# Designing a helical minibinder against a Kutzneria AMP-binding enzyme

Target sequence: MSVALKIPSVLTMLRLTAQRYPKIVAVKDTYRKLTYESLLDEVRRLASYLRDLGVRPGTLVASCLPRGVAAVVTQAAVFTAGAVHVPIDADHPDELVSRLLDGVNARYLVVERERRVIGDVRQIAFGAPGIDESSPDEA

Starting binder sequence: KEEKEMSVDELVELAFDIIEAAHKGNFKEAIELLEKLEKYAKKKASNSENAKRAYNFISFLKEMIDSFMDFNQ

Co-folded model of the target and the binder:
Amino acid sequence: MSVALKIPSVLTMLRLTAQRYPKIVAVKDTYRKLTYESLLDEVRRLASYLRDLGVRPGTLVASCLPRGVAAVVTQAAVFTAGAVHVPIDADHPDELVSRLLDGVNARYLVVERERRVIGDVRQIAFGAPGIDESSPDEA
Amino acid sequence: KEEKEMSVDELVELAFDIIEAAHKGNFKEAIELLEKLEKYAKKKASNSENAKRAYNFISFLKEMIDSFMDFNQ
Repeated sequence: MSVALKIPSVLTMLRLTAQRYPKIVAVKDTYRKLTYESLLDEVRRLASYLRDLGVRPGTLVASCLPRGVAAVVTQAAVFTAGAVHVPIDADHPDELVSRLLDGVNARYLVVERERRVIGDVRQIAFGAPGIDESSPDEA
Repeated sequence: KEEKEMSVDELVELAFDIIEAAHKGNFKEAIELLEKLEKYAKKKASNSENAKRAYNFISFLKEMIDSFMDFNQ
């Protein structure tokens, strides 16, 4: 019995890319930049944190982030945790964000700053520029 | 009947080609290679785990390309 093509996970691909190009800048925005090795490290930490919060394979994890480092790290971390990523445009007003979250029944939202959303939604703060002690204990 | 499964190595090389094209600013080439990868993903629709991995992998590469286009003009 052959298993069809086994597409590498995002984590596997990122490990291979970090091995090949560890010091090349993988992603940057106006606030920070990450090399491939730093990106891998950030992705692993966030994925571990999501799992500590109860995220499991199939869990819906929304994000409401501007394009850039936070968006890339979060997407890869959500995939690494085995979860389903639900990106929400950061430019949406809070009321629309709430309706979108309710519509899909997402209970996790990754943000740069807390949003005013209705419902039982765990908001997860991605690091802000210049905040070097923004961590819970990450693995 | 050996070619029922595409090797992991072939997918990794295609992904590296996409990444290298994007780093060079060859975004047309990066997108064309991503379309090639998407064709492989269609072949995997019969396996839900591979379909999920394909979707995630393509989505991640699209996000990386978009980031390069936005911040490396």

The target was an AMP-binding enzyme from Kutzneria buriramensis, possibly a single domain of it. Helix 1 of the 73-residue binder lay along the target helix bearing Met13, Leu16, Thr17 and Arg20. Binder helix 3 ran from the target's N-terminal loop, around Ile7, across a hydrophobic patch of Val10, Val72, Ala76 and Phe79, and the binder's tail reached target Lys28 and Arg67.

All structures and binding outcomes here were computed predictions, with nothing measured experimentally. Each step applied a set of swaps to the template, meaning the best design so far.

## The N-terminal loop and the Phe79 patch

Step 1 combined V8Y, R53N and N56Q, and predicted affinity rose. Binder Val8 had only grazed target Lys6, whereas Tyr8 rested against target Pro8, a common pairing of aromatic and proline rings. Binder Asn53 kept the arginine's hydrogen bond to the backbone of target Ile7 and added contact with Pro8 and Ser9. Gln56 met target Phe79 as the asparagine had. A closer fit around the loop may explain the gain, though no swap was isolated. All three entered the template.

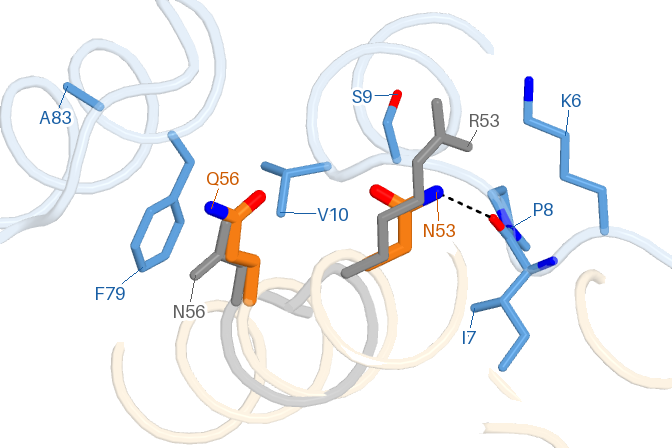
R53N and N56Q near target Ile7, Pro8, Ser9 and Phe79, with old side chains in gray, new ones in orange and target residues in blue. Only one of the repeated predictions is pictured each time, with dashes for its possible hydrogen bonds; a bond that most other predictions lack is treated as absent in the text.

In step 2, Y8F and Q56F weakened the modelled interaction. Binder residue 8 still lay on target Pro8 without its hydroxyl. Phe56 spread beyond target Phe79 to Val10, Gln75 and Ala76, but binder Ser59 left Phe79, and binder His23 lost its hydrogen bond to target Tyr36. Both swaps were dropped.

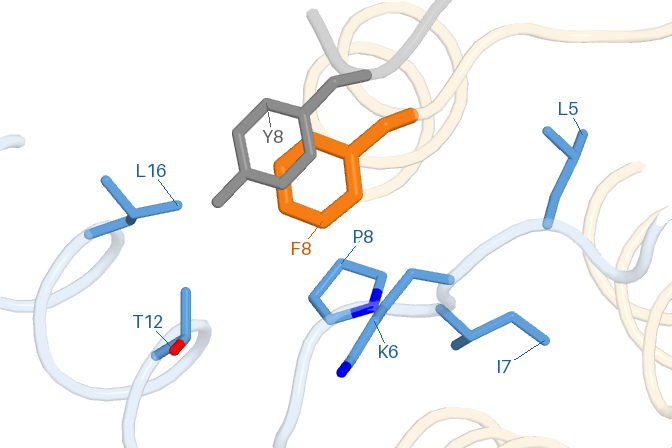
Y8F beside target Lys6, Ile7, Pro8 and Leu16.

Step 3, with M6F, K44F and Q56F, underperformed in silico. Binder residue 6 still only brushed target Leu5, while Phe44 settled against it. Phe56 again reached target Val10 and Ala76, and this time binder Phe60 lost both. The two setbacks shared Q56F, suggesting that a ring there disturbed its neighbours' packing.

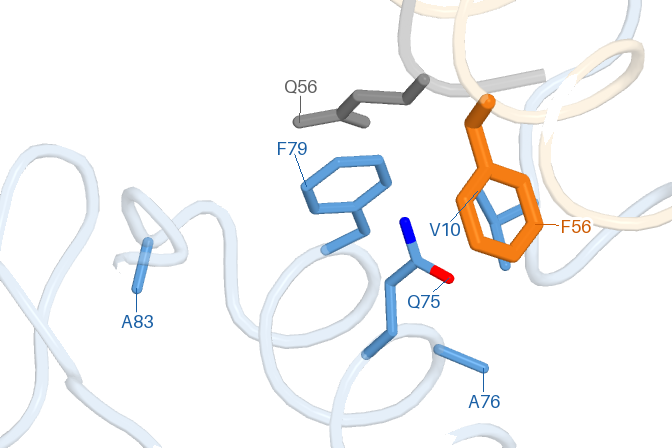
Q56F among target Val10, Gln75, Ala76 and Phe79.

## The Met13 helix and the surface around Val10

Step 4 introduced F16E and F60R, and predicted affinity fell sharply. Binder Phe16 had covered target Leu16, Thr17, Arg20 and Tyr21, and binder Phe60 had sat on target Val10 and Ala76. The variant could not be placed reliably, so its contacts were unknown. Burying charge against largely nonpolar surface was a plausible cause, but either swap could have been responsible.

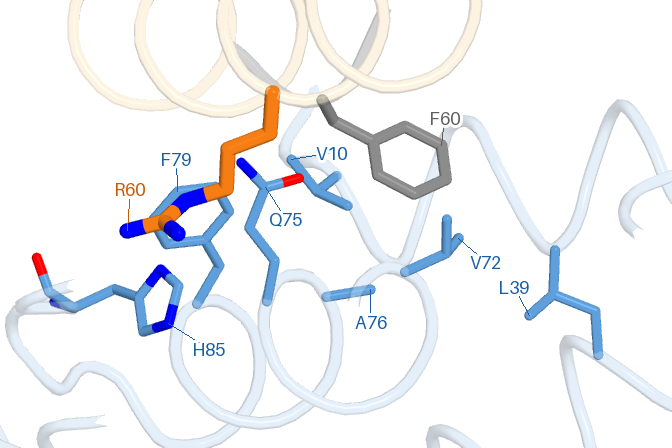
F60R, with the variant overlaid on the earlier design's pose, near target Val10, Val72, Ala76 and Phe79.

With A15R and E63A in step 5, the modelled interaction got weaker. Binder Arg15 leaned on target Met13 and hydrogen-bonded to its backbone, where alanine had hardly reached. Ala63, however, gave up most of the glutamate's contact with target Val72 and Gln75, and binder Val12 slipped off Met13. Those losses may have outweighed the new bond.

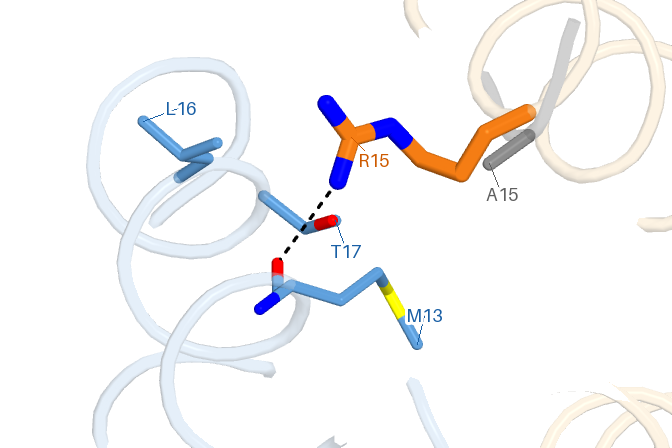
A15R next to target Met13, Leu16 and Thr17.

L11E and F16L, in step 6, underperformed by a wide margin in silico. Binder residue 11 moved from target Pro8 to Leu5, and residue 16 exchanged target Leu16 and Tyr21 for Met13. A carboxylate probably suited this nonpolar part of the target loop poorly, although its effect could not be separated from that of F16L.

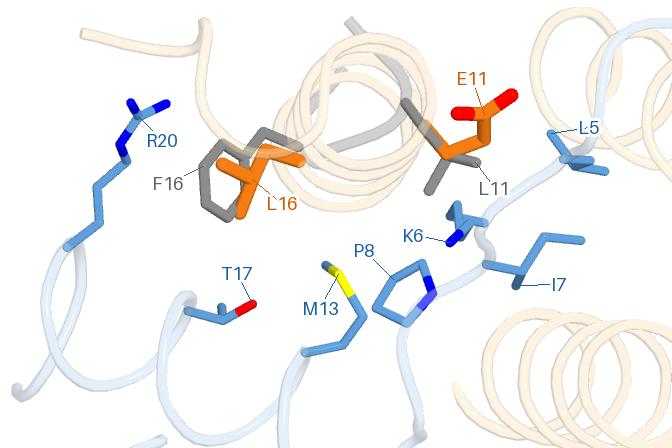
F16L and L11E with target Leu5, Pro8, Met13, Thr17 and Arg20.

Step 7 paired F16N with S46L, and the modelled interaction got stronger. Binder Asn16 kept contact with target Tyr21 and hydrogen-bonded to target Tyr36, taking over that role from binder His23. Helix 1 also sat differently: its Tyr8 reached target Leu16, its Leu11 target Met13 and its Val12 target Thr17. A small amide may have let the helix settle closer while satisfying a tyrosine. Binder residue 46 had no lasting target contact before or after, though an indirect contribution remained possible. Both swaps joined the template.

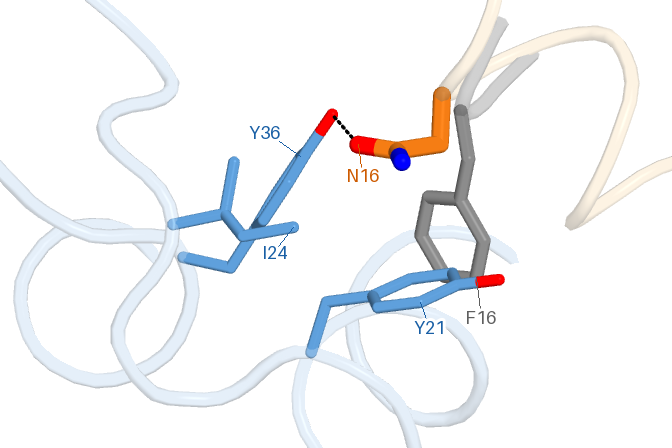
F16N, with the old binder overlaid on the new pose, beside target Tyr21, Ile24 and Tyr36.

Step 8 tried V12W and A41Q, and predicted affinity fell steeply. Binder Val12 had nestled among target Met13, Leu16, Thr17 and Arg20, but tryptophan held only the first two. Gln41 gained contact with target Ile7, while binder Asn16 lost its bond to target Tyr36. The bulky indole may have pushed helix 1 out of its seat.

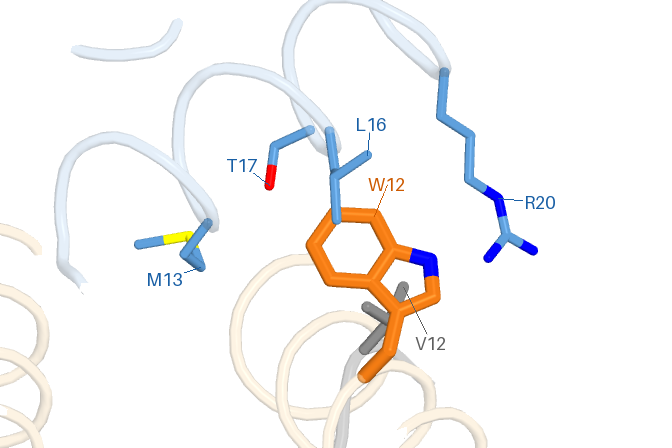
V12W, with the old binder overlaid on the new pose, against target Met13, Leu16, Thr17 and Arg20.

## Around Ile7, Ala76 and the Ala26 strand

In step 9, K44H, A54L and Q56N left the modelled interaction much weaker. Binder His44 lost the lysine's contact with target Ile7, while residues 54 and 56 kept their target partners, Ile7 and Phe79. The contacts that binder Tyr8, Leu11 and Val12 had gained in step 7 disappeared. One reading is that the larger Leu54 wedged against the target loop and shifted the binder.

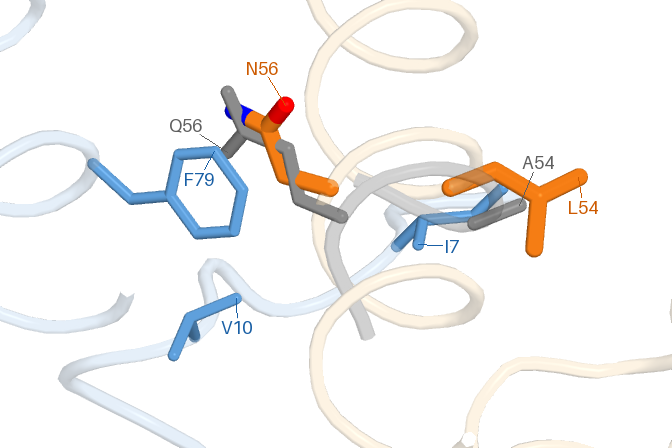
Q56N and A54L near target Ile7, Val10 and Phe79.

E5D and F60Y, in step 10, left predicted affinity about level. Binder Asp5 formed a salt bridge with target Lys6, where the glutamate had no regular partner. Tyr60 stayed on target Val10 and Ala76, though not Val72. The patch seemed to tolerate another aromatic ring, and salt bridges exposed to water often add little. The template was unchanged.

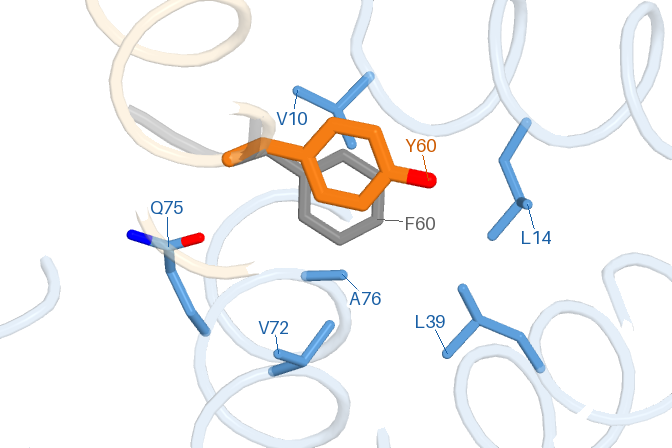
F60Y among target Val10, Leu39, Val72 and Ala76.

Step 11, carrying I19R, K44Q and F71L, roughly matched the template in silico. Binder Arg19 extended from target Ala26 to Ile24 and Tyr36 and hydrogen-bonded to the Val25 backbone. Gln44 retained target Ile7 and added Lys6, and Leu71 covered target Lys28, Asp29 and Thr30 as the phenylalanine had. Nearby, binder Glu20 and His23 lost contacts, perhaps offsetting the gains. None of the swaps was kept.

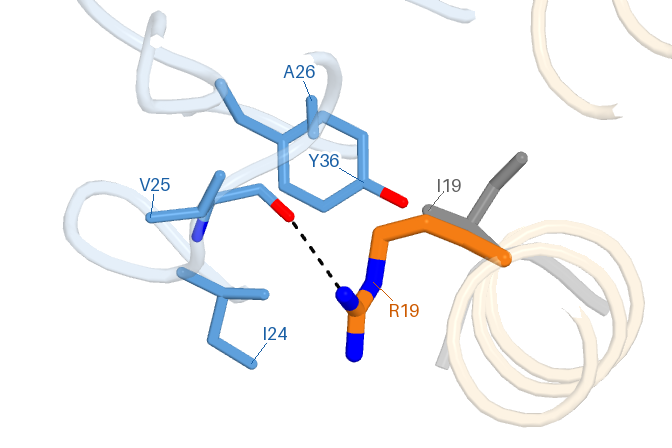
I19R alongside target Ile24, Val25, Ala26 and Tyr36.

## The surface from Pro8 to Tyr21

Step 12 made V12I, F57L and M64K, and predicted affinity dropped a long way. Binder Ile12 traded target Thr17 and Arg20 for Pro8, while Leu57 kept target Met13 and added Val10. Lys64 hydrogen-bonded to the backbone of target Ala26, but brought a charge where methionine had made nonpolar contact. That charge and the loss of the ring at 57 were both plausible costs.

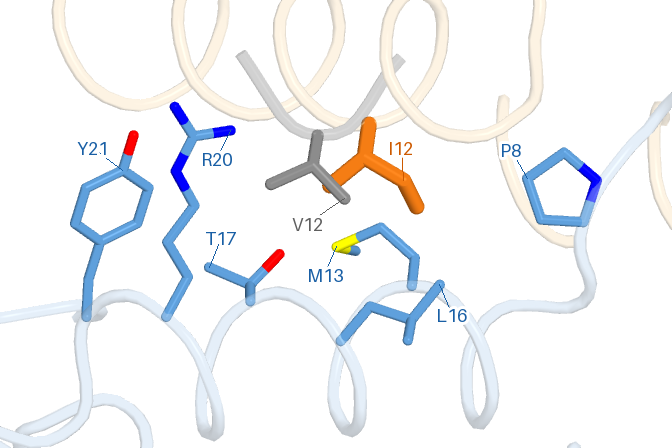
V12I with target Pro8, Met13, Leu16, Thr17 and Arg20.

The modelled interaction also became far weaker with L11F, N53L and F57V in step 13. Binder Leu53, whose side chain cannot form hydrogen bonds, lost the link to the backbone of target Ile7. Phe11 exchanged target Met13 for Ile7, and Val57 still touched Met13 with a much smaller side chain. Binder Asn16 also parted from target Tyr36. Any of these changes could have contributed.

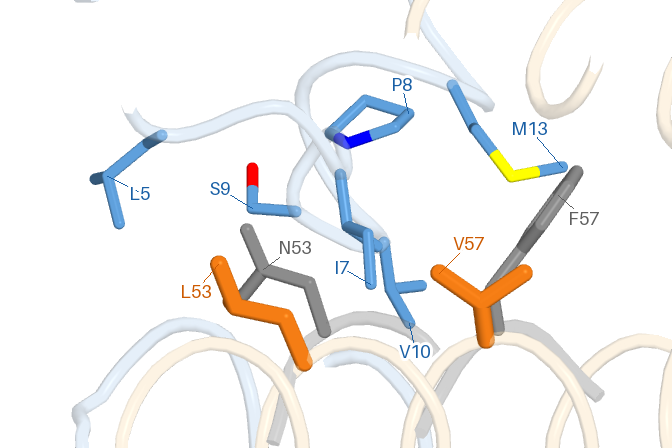
N53L and F57V near target Ile7, Pro8, Ser9 and Met13.

In step 14, V12I and E20T made little difference to predicted affinity. Binder Ile12 lay on target Leu16, Thr17 and Tyr21, and Thr20 only skimmed target Ile24, where the glutamate had rested. Isoleucine thus appeared acceptable at 12, pointing to F57L or M64K as the likelier trouble in step 12. The template stayed as it was.

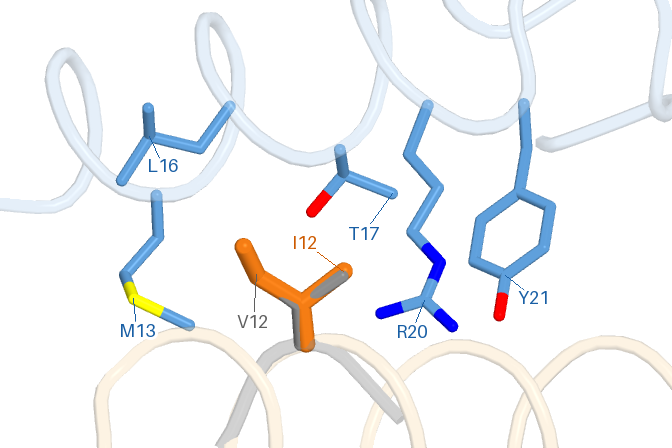
V12I beside target Met13, Leu16, Thr17 and Tyr21.

## The site beneath helix 3

Step 15 brought N50D, N53Q and D70P, and the modelled interaction held about steady. Binder Asp50 lost the hydrogen bond to the backbone of target Ile7, but Gln53 preserved its own. Pro70 gave up the salt bridge with target Arg67. The lost bonds therefore seemed dispensable, at least with an amide at 53. These swaps were not adopted.

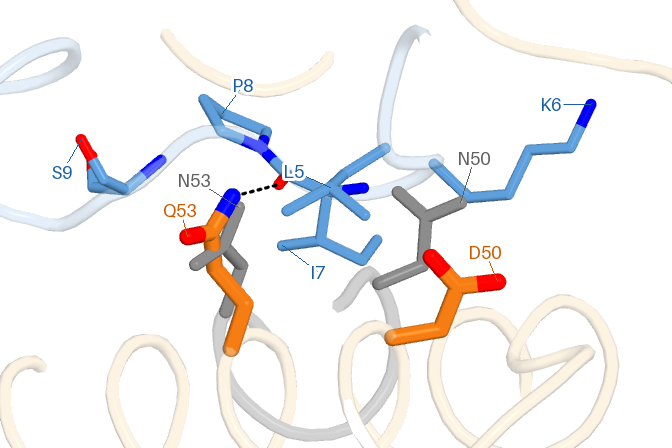
N53Q and N50D along target Leu5, Lys6, Ile7, Pro8 and Ser9.

V12Y, S59Q and F60L, in step 16, heavily underperformed in silico. Binder Tyr12 hydrogen-bonded to the backbone of target Leu16 but, like tryptophan, lost Thr17 and Arg20. Gln59 gained contact with target Phe79, while Leu60 retained only target Ala76. Binder Asn16 again lost target Tyr36. Too much bulk at 12, too little at 60, or both, could account for the fall.

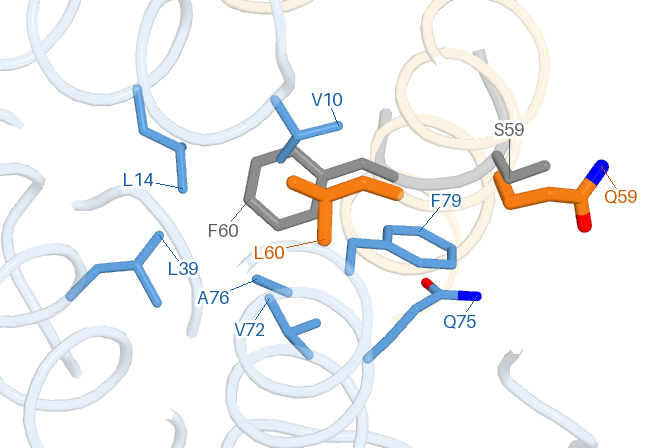
F60L and S59Q near target Val10, Val72, Ala76 and Phe79.

## The whole interface

The best design was the template from step 7, carrying V8Y, F16N, S46L, R53N and N56Q. It far outperformed the starting binder in silico, and its interface was predicted with confidence.

Final binder sequence: KEEKEMSYDELVELANDIIEAAHKGNFKEAIELLEKLEKYAKKKALNSENAKNAYQFISFLKEMIDSFMDFNQ

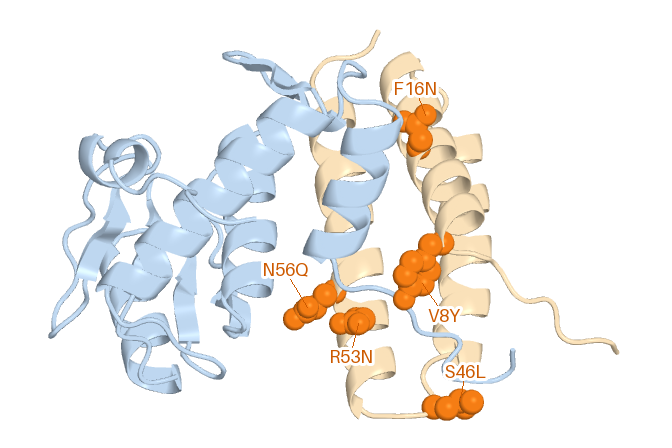
The whole final complex, with the target in pale blue, the binder in pale orange and side chains that differ from the start as orange spheres.

Because swaps always came in groups, the preferences of individual positions remained inferences. On binder helix 1, the predictions favored tyrosine at 8 and leucine at 11 against target Pro8, a compact branched residue at 12 against the Met13 helix, and asparagine at 16 bonding to target Tyr36. On helix 3, they favored an amide at 53 for the backbone of target Ile7, alanine at 54, glutamine at 56 beside target Phe79, phenylalanine at 57 on target Met13, an aromatic ring at 60 over target Val10 and Ala76, and methionine at 64 between target Ala26 and Val72.

Binder positions 5, 19, 20, 50, 70 and 71 appeared more forgiving. The predictions disfavored designs with large rings at 12 or 56, smaller aliphatic residues at 57 or 60, leucine at 53, or charges at the nonpolar positions 11, 60 and 64.